Substitutions in a minibinder for a glyoxalase-related protein

The starting design, an 84-residue minibinder, lays two helices against strands and loops of its target, a glyoxalase-related protein domain-containing protein from Alphaproteobacteria.

Target: MSNSPTTAEEAKKQAKLLRSKLKDDGLEISHSKSLELIAQQYGFRDWNTMFARFGNRPTRAWQQGDRVSGLYLSQAFQAEIIAVKKLSDGTYRLTFQFDQPVDVITFEGMSNYRSRTSQVIGPDGTTREKTSDGRPHMILDI

Starting binder: DIYEEMLEEYYQSFLNFYRFVRENPERLPDRQVLDDFGFFLYEFVNEVENFAEEMTEEQRRRARRLRRIILRLFRRIREIFENQ

This is the structural model for those sequences.
Amino acid sequence: MSNSPTTAEEAKKQAKLLRSKLKDDGLEISHSKSLELIAQQYGFRDWNTMFARFGNRPTRAWQQGDRVSGLYLSQAFQAEIIAVKKLSDGTYRLTFQFDQPVDVITFEGMSNYRSRTSQVIGPDGTTREKTSDGRPHMILDI
Amino acid sequence: DIYEEMLEEYYQSFLNFYRFVRENPERLPDRQVLDDFGFFLYEFVNEVENFAEEMTEEQRRRARRLRRIILRLFRRIREIFENQ
Repeated sequence: MSNSPTTAEEAKKQAKLLRSKLKDDGLEISHSKSLELIAQQYGFRDWNTMFARFGNRPTRAWQQGDRVSGLYLSQAFQAEIIAVKKLSDGTYRLTFQFDQPVDVITFEGMSNYRSRTSQVIGPDGTTREKTSDGRPHMILDI
Repeated sequence: DIYEEMLEEYYQSFLNFYRFVRENPERLPDRQVLDDFGFFLYEFVNEVENFAEEMTEEQRRRARRLRRIILRLFRRIREIFENQ
């Protein structure tokens, strides 16, 4: 699968869809069985192992001068990290200098550019803050 | 100066949004756009707070003035959305 889940909620959604599709084909399975099948599909021994991995992602150490890419409000960017502050909870406040201004909110042909932003980035390379439709404000490629 | 550029980018975004909705109340953008600007306002407040010690006193005064302006603009924008 090219779309591996990165959260337990995403994995559970895939399990629900699998269960529904199998029911349409006349095969009933339990919710817990569907979770086990999803875990096995992604190479985990069982669901408990996959679920634990969501909380044990490797911590990335960030440095001033690092070059990064990702999505900011769903817009692709490339940037240099120009400031780093490690916070007491293990997250990082990073300041990004975008290579080109990012058009982060468009409507009616109008652009809204940002040349720089600071974000608190967690161990998985995403912000905790999310849009109302559930997208993290920033997702770094790691 | 990077802080003046940051302040100007936020100000222009909210001013442009206000002008558009004031001039086009019959074809407002999707409410998701309003929500996104709400998060953009939150980011502005946090950026100013996070970098206040690196700003000059003049830049901090401008940031406080802009905060008041932007809050007023956004309130007017929301009023337009609620009246449609």

Binder residues F17, F20, V33, F37 and F40 cover the target's hydrophobic V104, I105 and F107, while the binder's E5 and E9 form salt bridges with target R116 and R114, respectively. All structures and outcomes here are computed, with nothing made or measured. Each candidate is built from and compared with the reference, the best design so far. Substitutions always refer to the binder.

Problem: F20 rests on target F107, E108 and M110, and E47 hydrogen-bonds to target S118. What do F20I and E47Q do?

Solution: They are predicted to impair binding severely, and no reliable pose emerges. Losing the ring, the charge or both could be responsible.

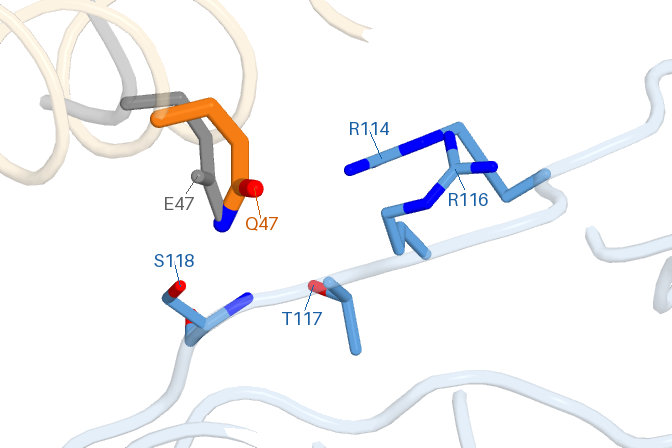
E47Q, overlaid on the reference pose near target T117 and S118, with the old side chain gray, the new orange and target residues blue. Only one of the repeated predictions is pictured each time, with dashes for its possible hydrogen bonds; some don't hold up in repeat predictions, and the text doesn't count them.

Problem: S13 hydrogen-bonds to target N112, and F40 covers target V104, I105 and R114. How do S13F and F40L fare?

Solution: The modelled interface deteriorates. The binder shifts, with F13 against target M110 and N112, and L40 reaching only target V104. The added bulk at 13 may displace it.

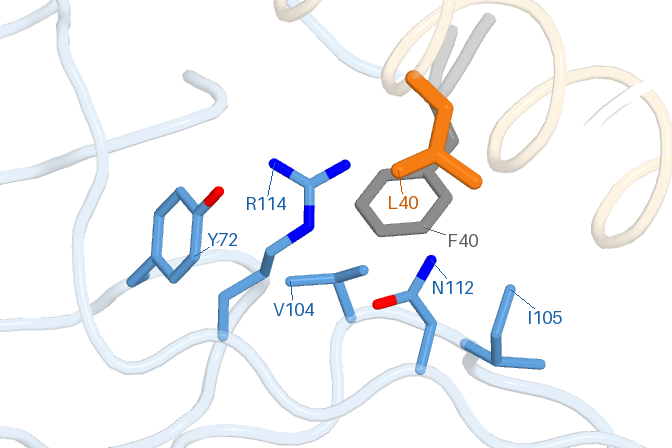
F40L beside target V104, I105 and R114.

Problem: What if F40L instead accompanies F20Y, adding a hydroxyl to the ring on target F107, E108 and M110?

Solution: This pair is predicted to stabilize the complex, and both enter the reference. Y20 keeps the same partners, while L40 only grazes target I105 and R114. These contacts do not explain the gain.

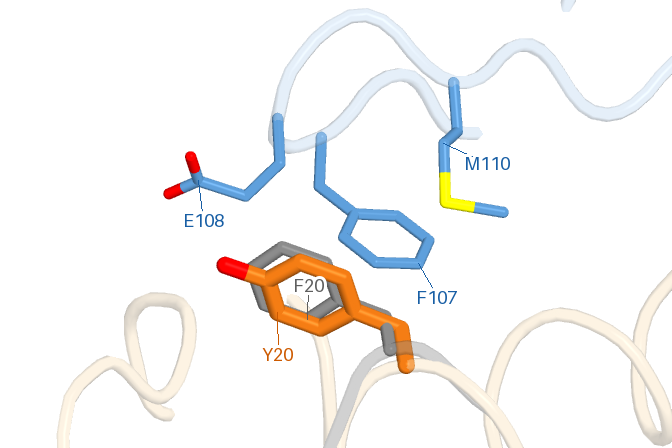
F20Y beside target F107, E108 and M110.

Problem: F37 lies against target I105, F107 and N112, while E43 hydrogen-bonds to target Y72 and Q119. What follows from F37Y and E43L?

Solution: The modelled interface improves, and both are carried forward. Y37 retains the packing and adds a hydrogen bond to target N112, while L43 meets target L73. Either the hydroxyl's anchoring or the hydrophobic contact could help.

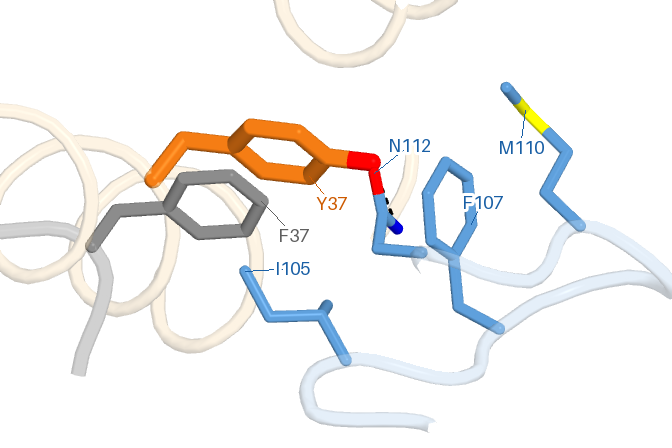
F37Y among target I105, F107 and N112.

Problem: Y37 holds that site, and E47 now hydrogen-bonds to target T117 and Q119. What about Y37Q with E47A?

Solution: The candidate is predicted to destabilize the complex. In a shifted pose, Q37 touches target I105 and bonds to target V104's backbone, while A47 has no lasting partner. Lost aromatic packing and polar bonds may both matter.

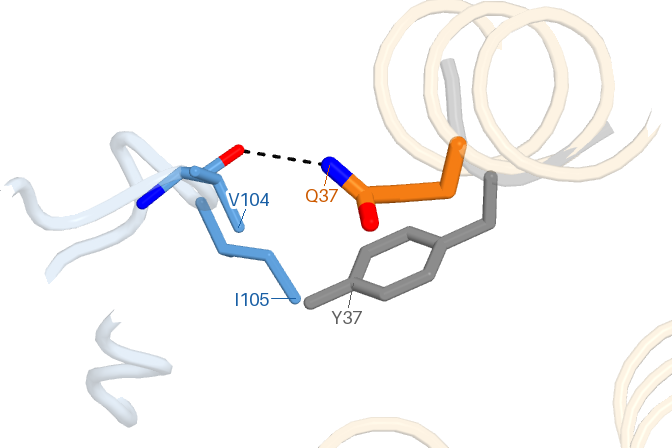
Y37Q near target V104 and I105, with the old binder overlaid on the new pose.

Problem: E9 hydrogen-bonds to target R114 and S115, whereas N46 merely brushes target E129. How do E9D and N46W compare?

Solution: Together they are predicted to impair binding. W46 gains contact with target Q119 and E129, but D9 loses target S115, probably because aspartate is too short.

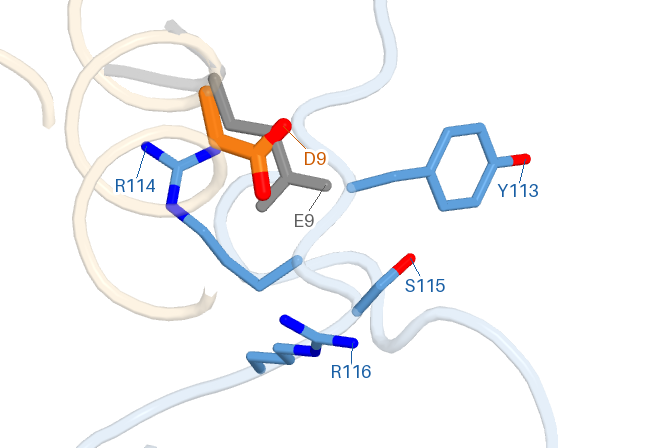
E9D beside target R114 and S115.

Problem: E5 pairs with target R116, and Y37 sits on target I105, F107 and N112. What happens with E5K and Y37L?

Solution: The modelled interface deteriorates sharply. The binder moves, K5 loses the salt bridge and L37 meets target M110 instead. Charge repulsion and the missing ring are both plausible causes.

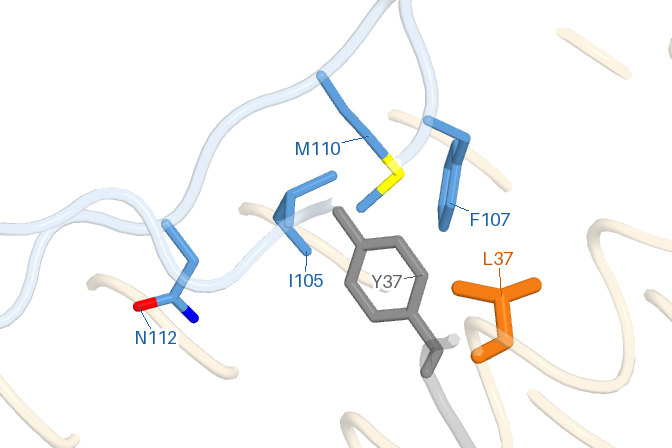
Y37L among target I105, F107, M110 and N112.

Problem: Y37 hydrogen-bonds to target N112, and Y42 leans on target H137. What do Y37F and Y42V bring?

Solution: They are predicted to destabilize the complex greatly. The pose changes, and neither new residue holds a contact. The hydroxyl at 37 may position the ring, although phenylalanine packs there in the starting design.

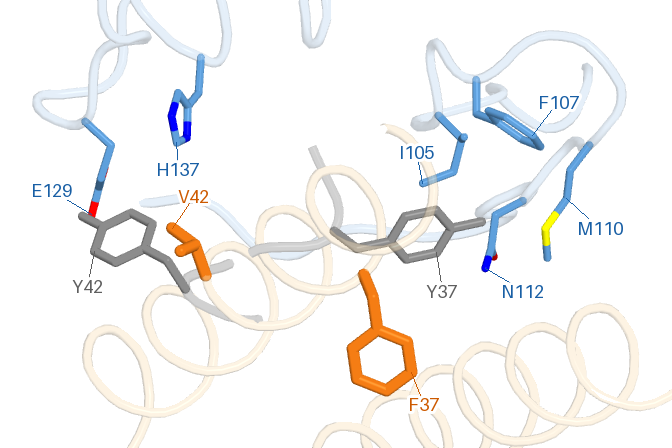
Y37F and Y42V with target F107, N112 and H137.

Problem: E9 engages target R114 and S115, and L40 touches target I105. How do E9F and L40H fare?

Solution: This candidate is predicted to impair binding heavily. H40 stays on target I105, while F9 spreads over target V104 and N112 through R114. That packing may be a poor exchange for hydrogen bonds.

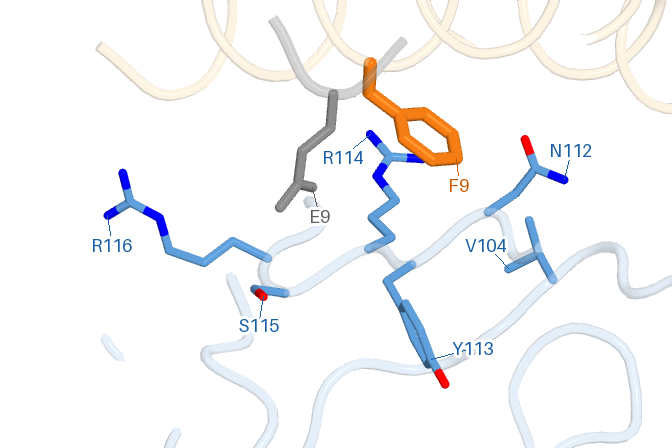
E9F near target V104, R114 and S115.

Problem: Y20 covers target F107, E108 and M110, and F51 rests on target S118. What of Y20N with F51Y?

Solution: The modelled interface deteriorates badly, leaving the binder's placement uncertain. As with F20I, losing the ring at 20 is a suspect, but neither candidate isolates it.

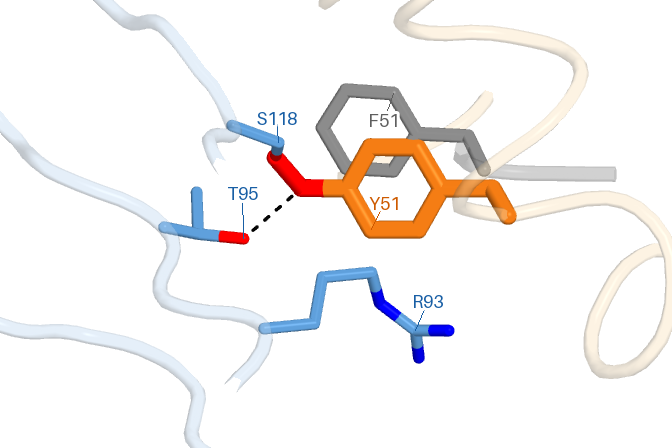
F51Y near target R93, T95 and S118.

Problem: With N46 grazing target E129 and F51 on target S118, what do N46R and F51L change?

Solution: Predicted binding is essentially unchanged, so the reference stays. R46 forms a salt bridge with target E129, and L51 still meets target S118. Packing lost at target L73 and H137 may offset the new bridge.

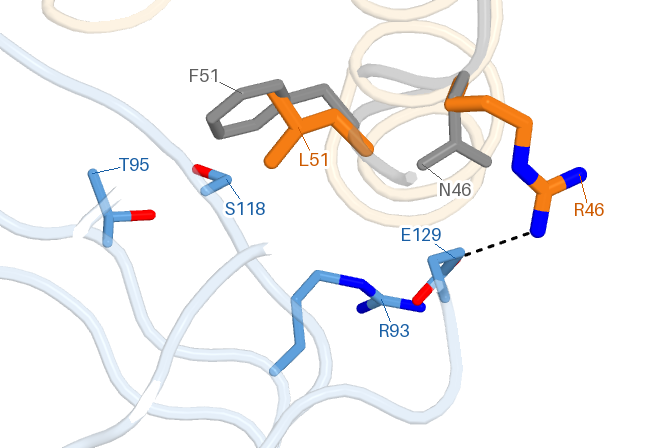
F51L and N46R with target S118 and E129.

Problem: Y37 bonds to target N112, and N50's backbone to target R93. What results from Y37F with N50D?

Solution: The pair is predicted to destabilize the complex severely. The binder shifts, F37 again disengages, and D50 sits near the like-charged target E129. Repulsion may contribute, and the repeated pattern suggests that the hydroxyl matters.

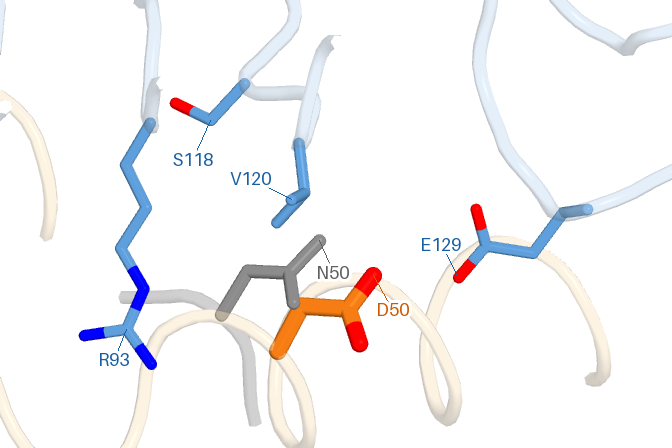
N50D near target R93 and E129.

Problem: E5 pairs with target R116, and L43 touches target L73. How do E5D and L43E compare?

Solution: The modelled interface deteriorates, although D5 keeps the salt bridge and E43 bonds to target Y72, Q119 and H137. Stripping water from glutamate may cost more than those bonds return, but E5D could also contribute.

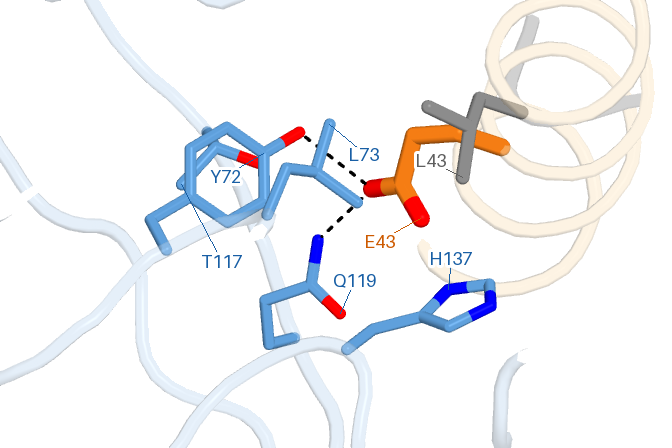
L43E among target Y72, L73, Q119 and H137.

Problem: E9 holds target R114 and S115, while D36 lies against target I105. What follows from E9Q and D36Y?

Solution: They are predicted to impair binding greatly. Without a dependable pose, lost charge and added bulk remain only possible explanations.

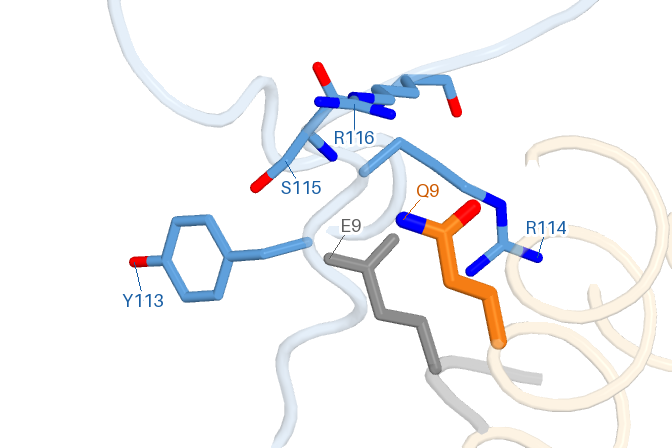
E9Q beside target R114 and S115.

Problem: Y42 contacts target H137, and F51 target S118. What do Y42V and F51M do?

Solution: The modelled interface holds about level, and neither is kept. V42 has no persistent contact, and M51 stays on target S118, suggesting that neither ring is essential.

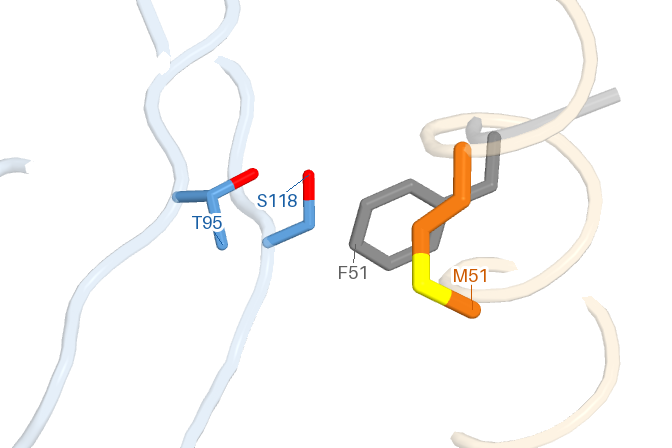
F51M beside target T95 and S118.

Problem: Y10 rests on target R114, and S13 hydrogen-bonds to target N112 and R114. What about Y10L with S13Q?

Solution: This is predicted to destabilize the complex substantially, and no trustworthy pose results. Leucine may cover the arginine poorly, or glutamine may crowd a space suited to serine.

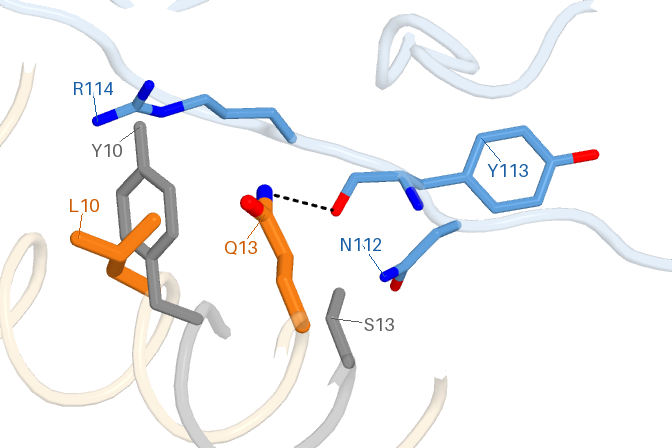
S13Q and Y10L near target N112 and R114.

Problem: Y10 meets target R114, and F39 spans target L73 and H137. What happens with Y10Q and F39Y?

Solution: The modelled interface deteriorates markedly. Q10 still touches target R114, but Y39 moves to target T131. Binder E9 and S13 lose their hydrogen bonds to target R114, which may account for part of the decline.

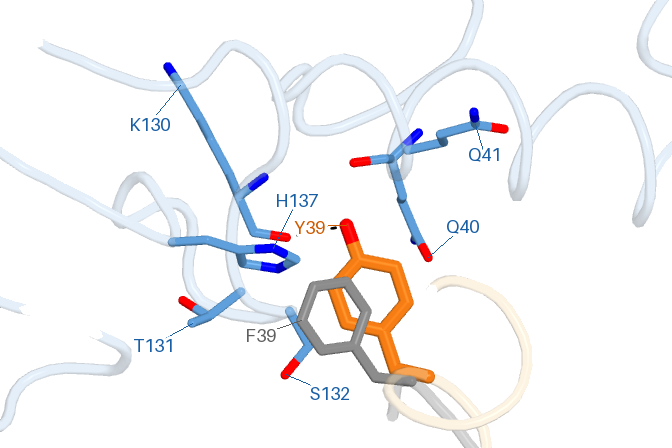
F39Y near target T131 and H137, with the old binder overlaid on the new pose.

Problem: F39 lies on target L73 and H137, and Y42 shares that histidine. How do F39T and Y42V fare?

Solution: They are predicted to improve binding, and both join the reference. T39 touches target H137, while V42 makes no regular contact. Smaller side chains may ease crowding, though neither substitution is tested alone.

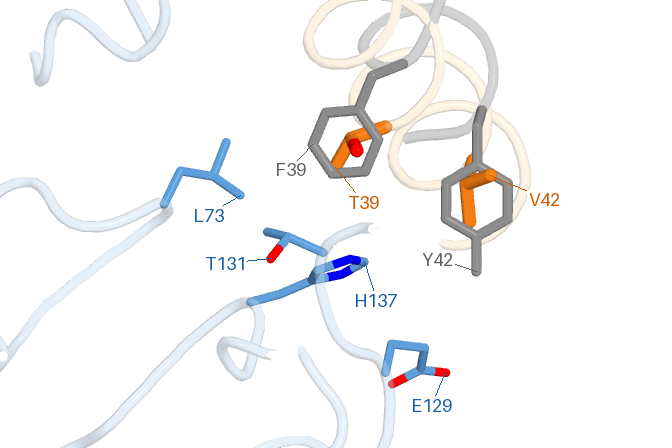
F39T and Y42V with target L73 and H137.

This candidate is the best overall. It carries F20Y, F37Y, F39T, F40L, Y42V and E43L, has a confidently modelled interface, and is predicted to improve binding greatly over the start.

Final binder: DIYEEMLEEYYQSFLNFYRYVRENPERLPDRQVLDDYGTLLVLFVNEVENFAEEMTEEQRRRARRLRRIILRLFRRIREIFENQ

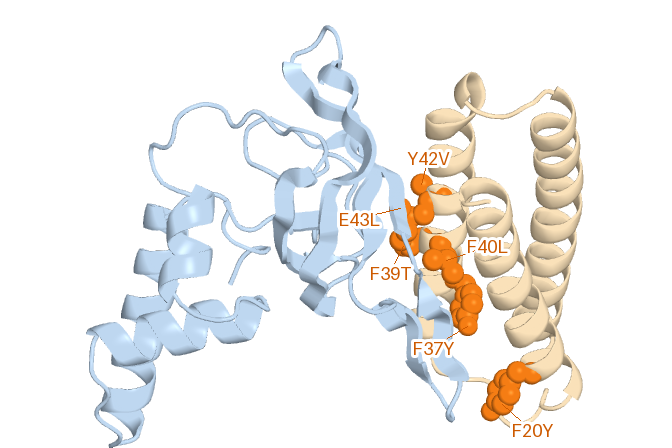
The final complex, with the target pale blue, the binder pale orange and side chains that differ from the start as orange spheres.

What does this target want? The predictions favor aromatic cover around target I105 and F107, supplied by binder F17, Y20 and Y37, with the last also hydrogen-bonding to target N112. Along target N112 to R116, they favor an acid at binder position 5, glutamate at 9, tyrosine at 10 and a small polar serine at 13. They also favor binder leucines at 40 and 43, glutamate at 47 facing target T117, and compact side chains at 39 and 42 together. Binder position 51 appears to accept several hydrophobic residues.

Because the substitutions come in pairs, these preferences are inferences. With that caution, the predictions favor binders that avoid removing the ring at 20 or the hydroxyl at 37, replacing E9 or Y10, enlarging S13, or placing like charges beside target R116 and E129.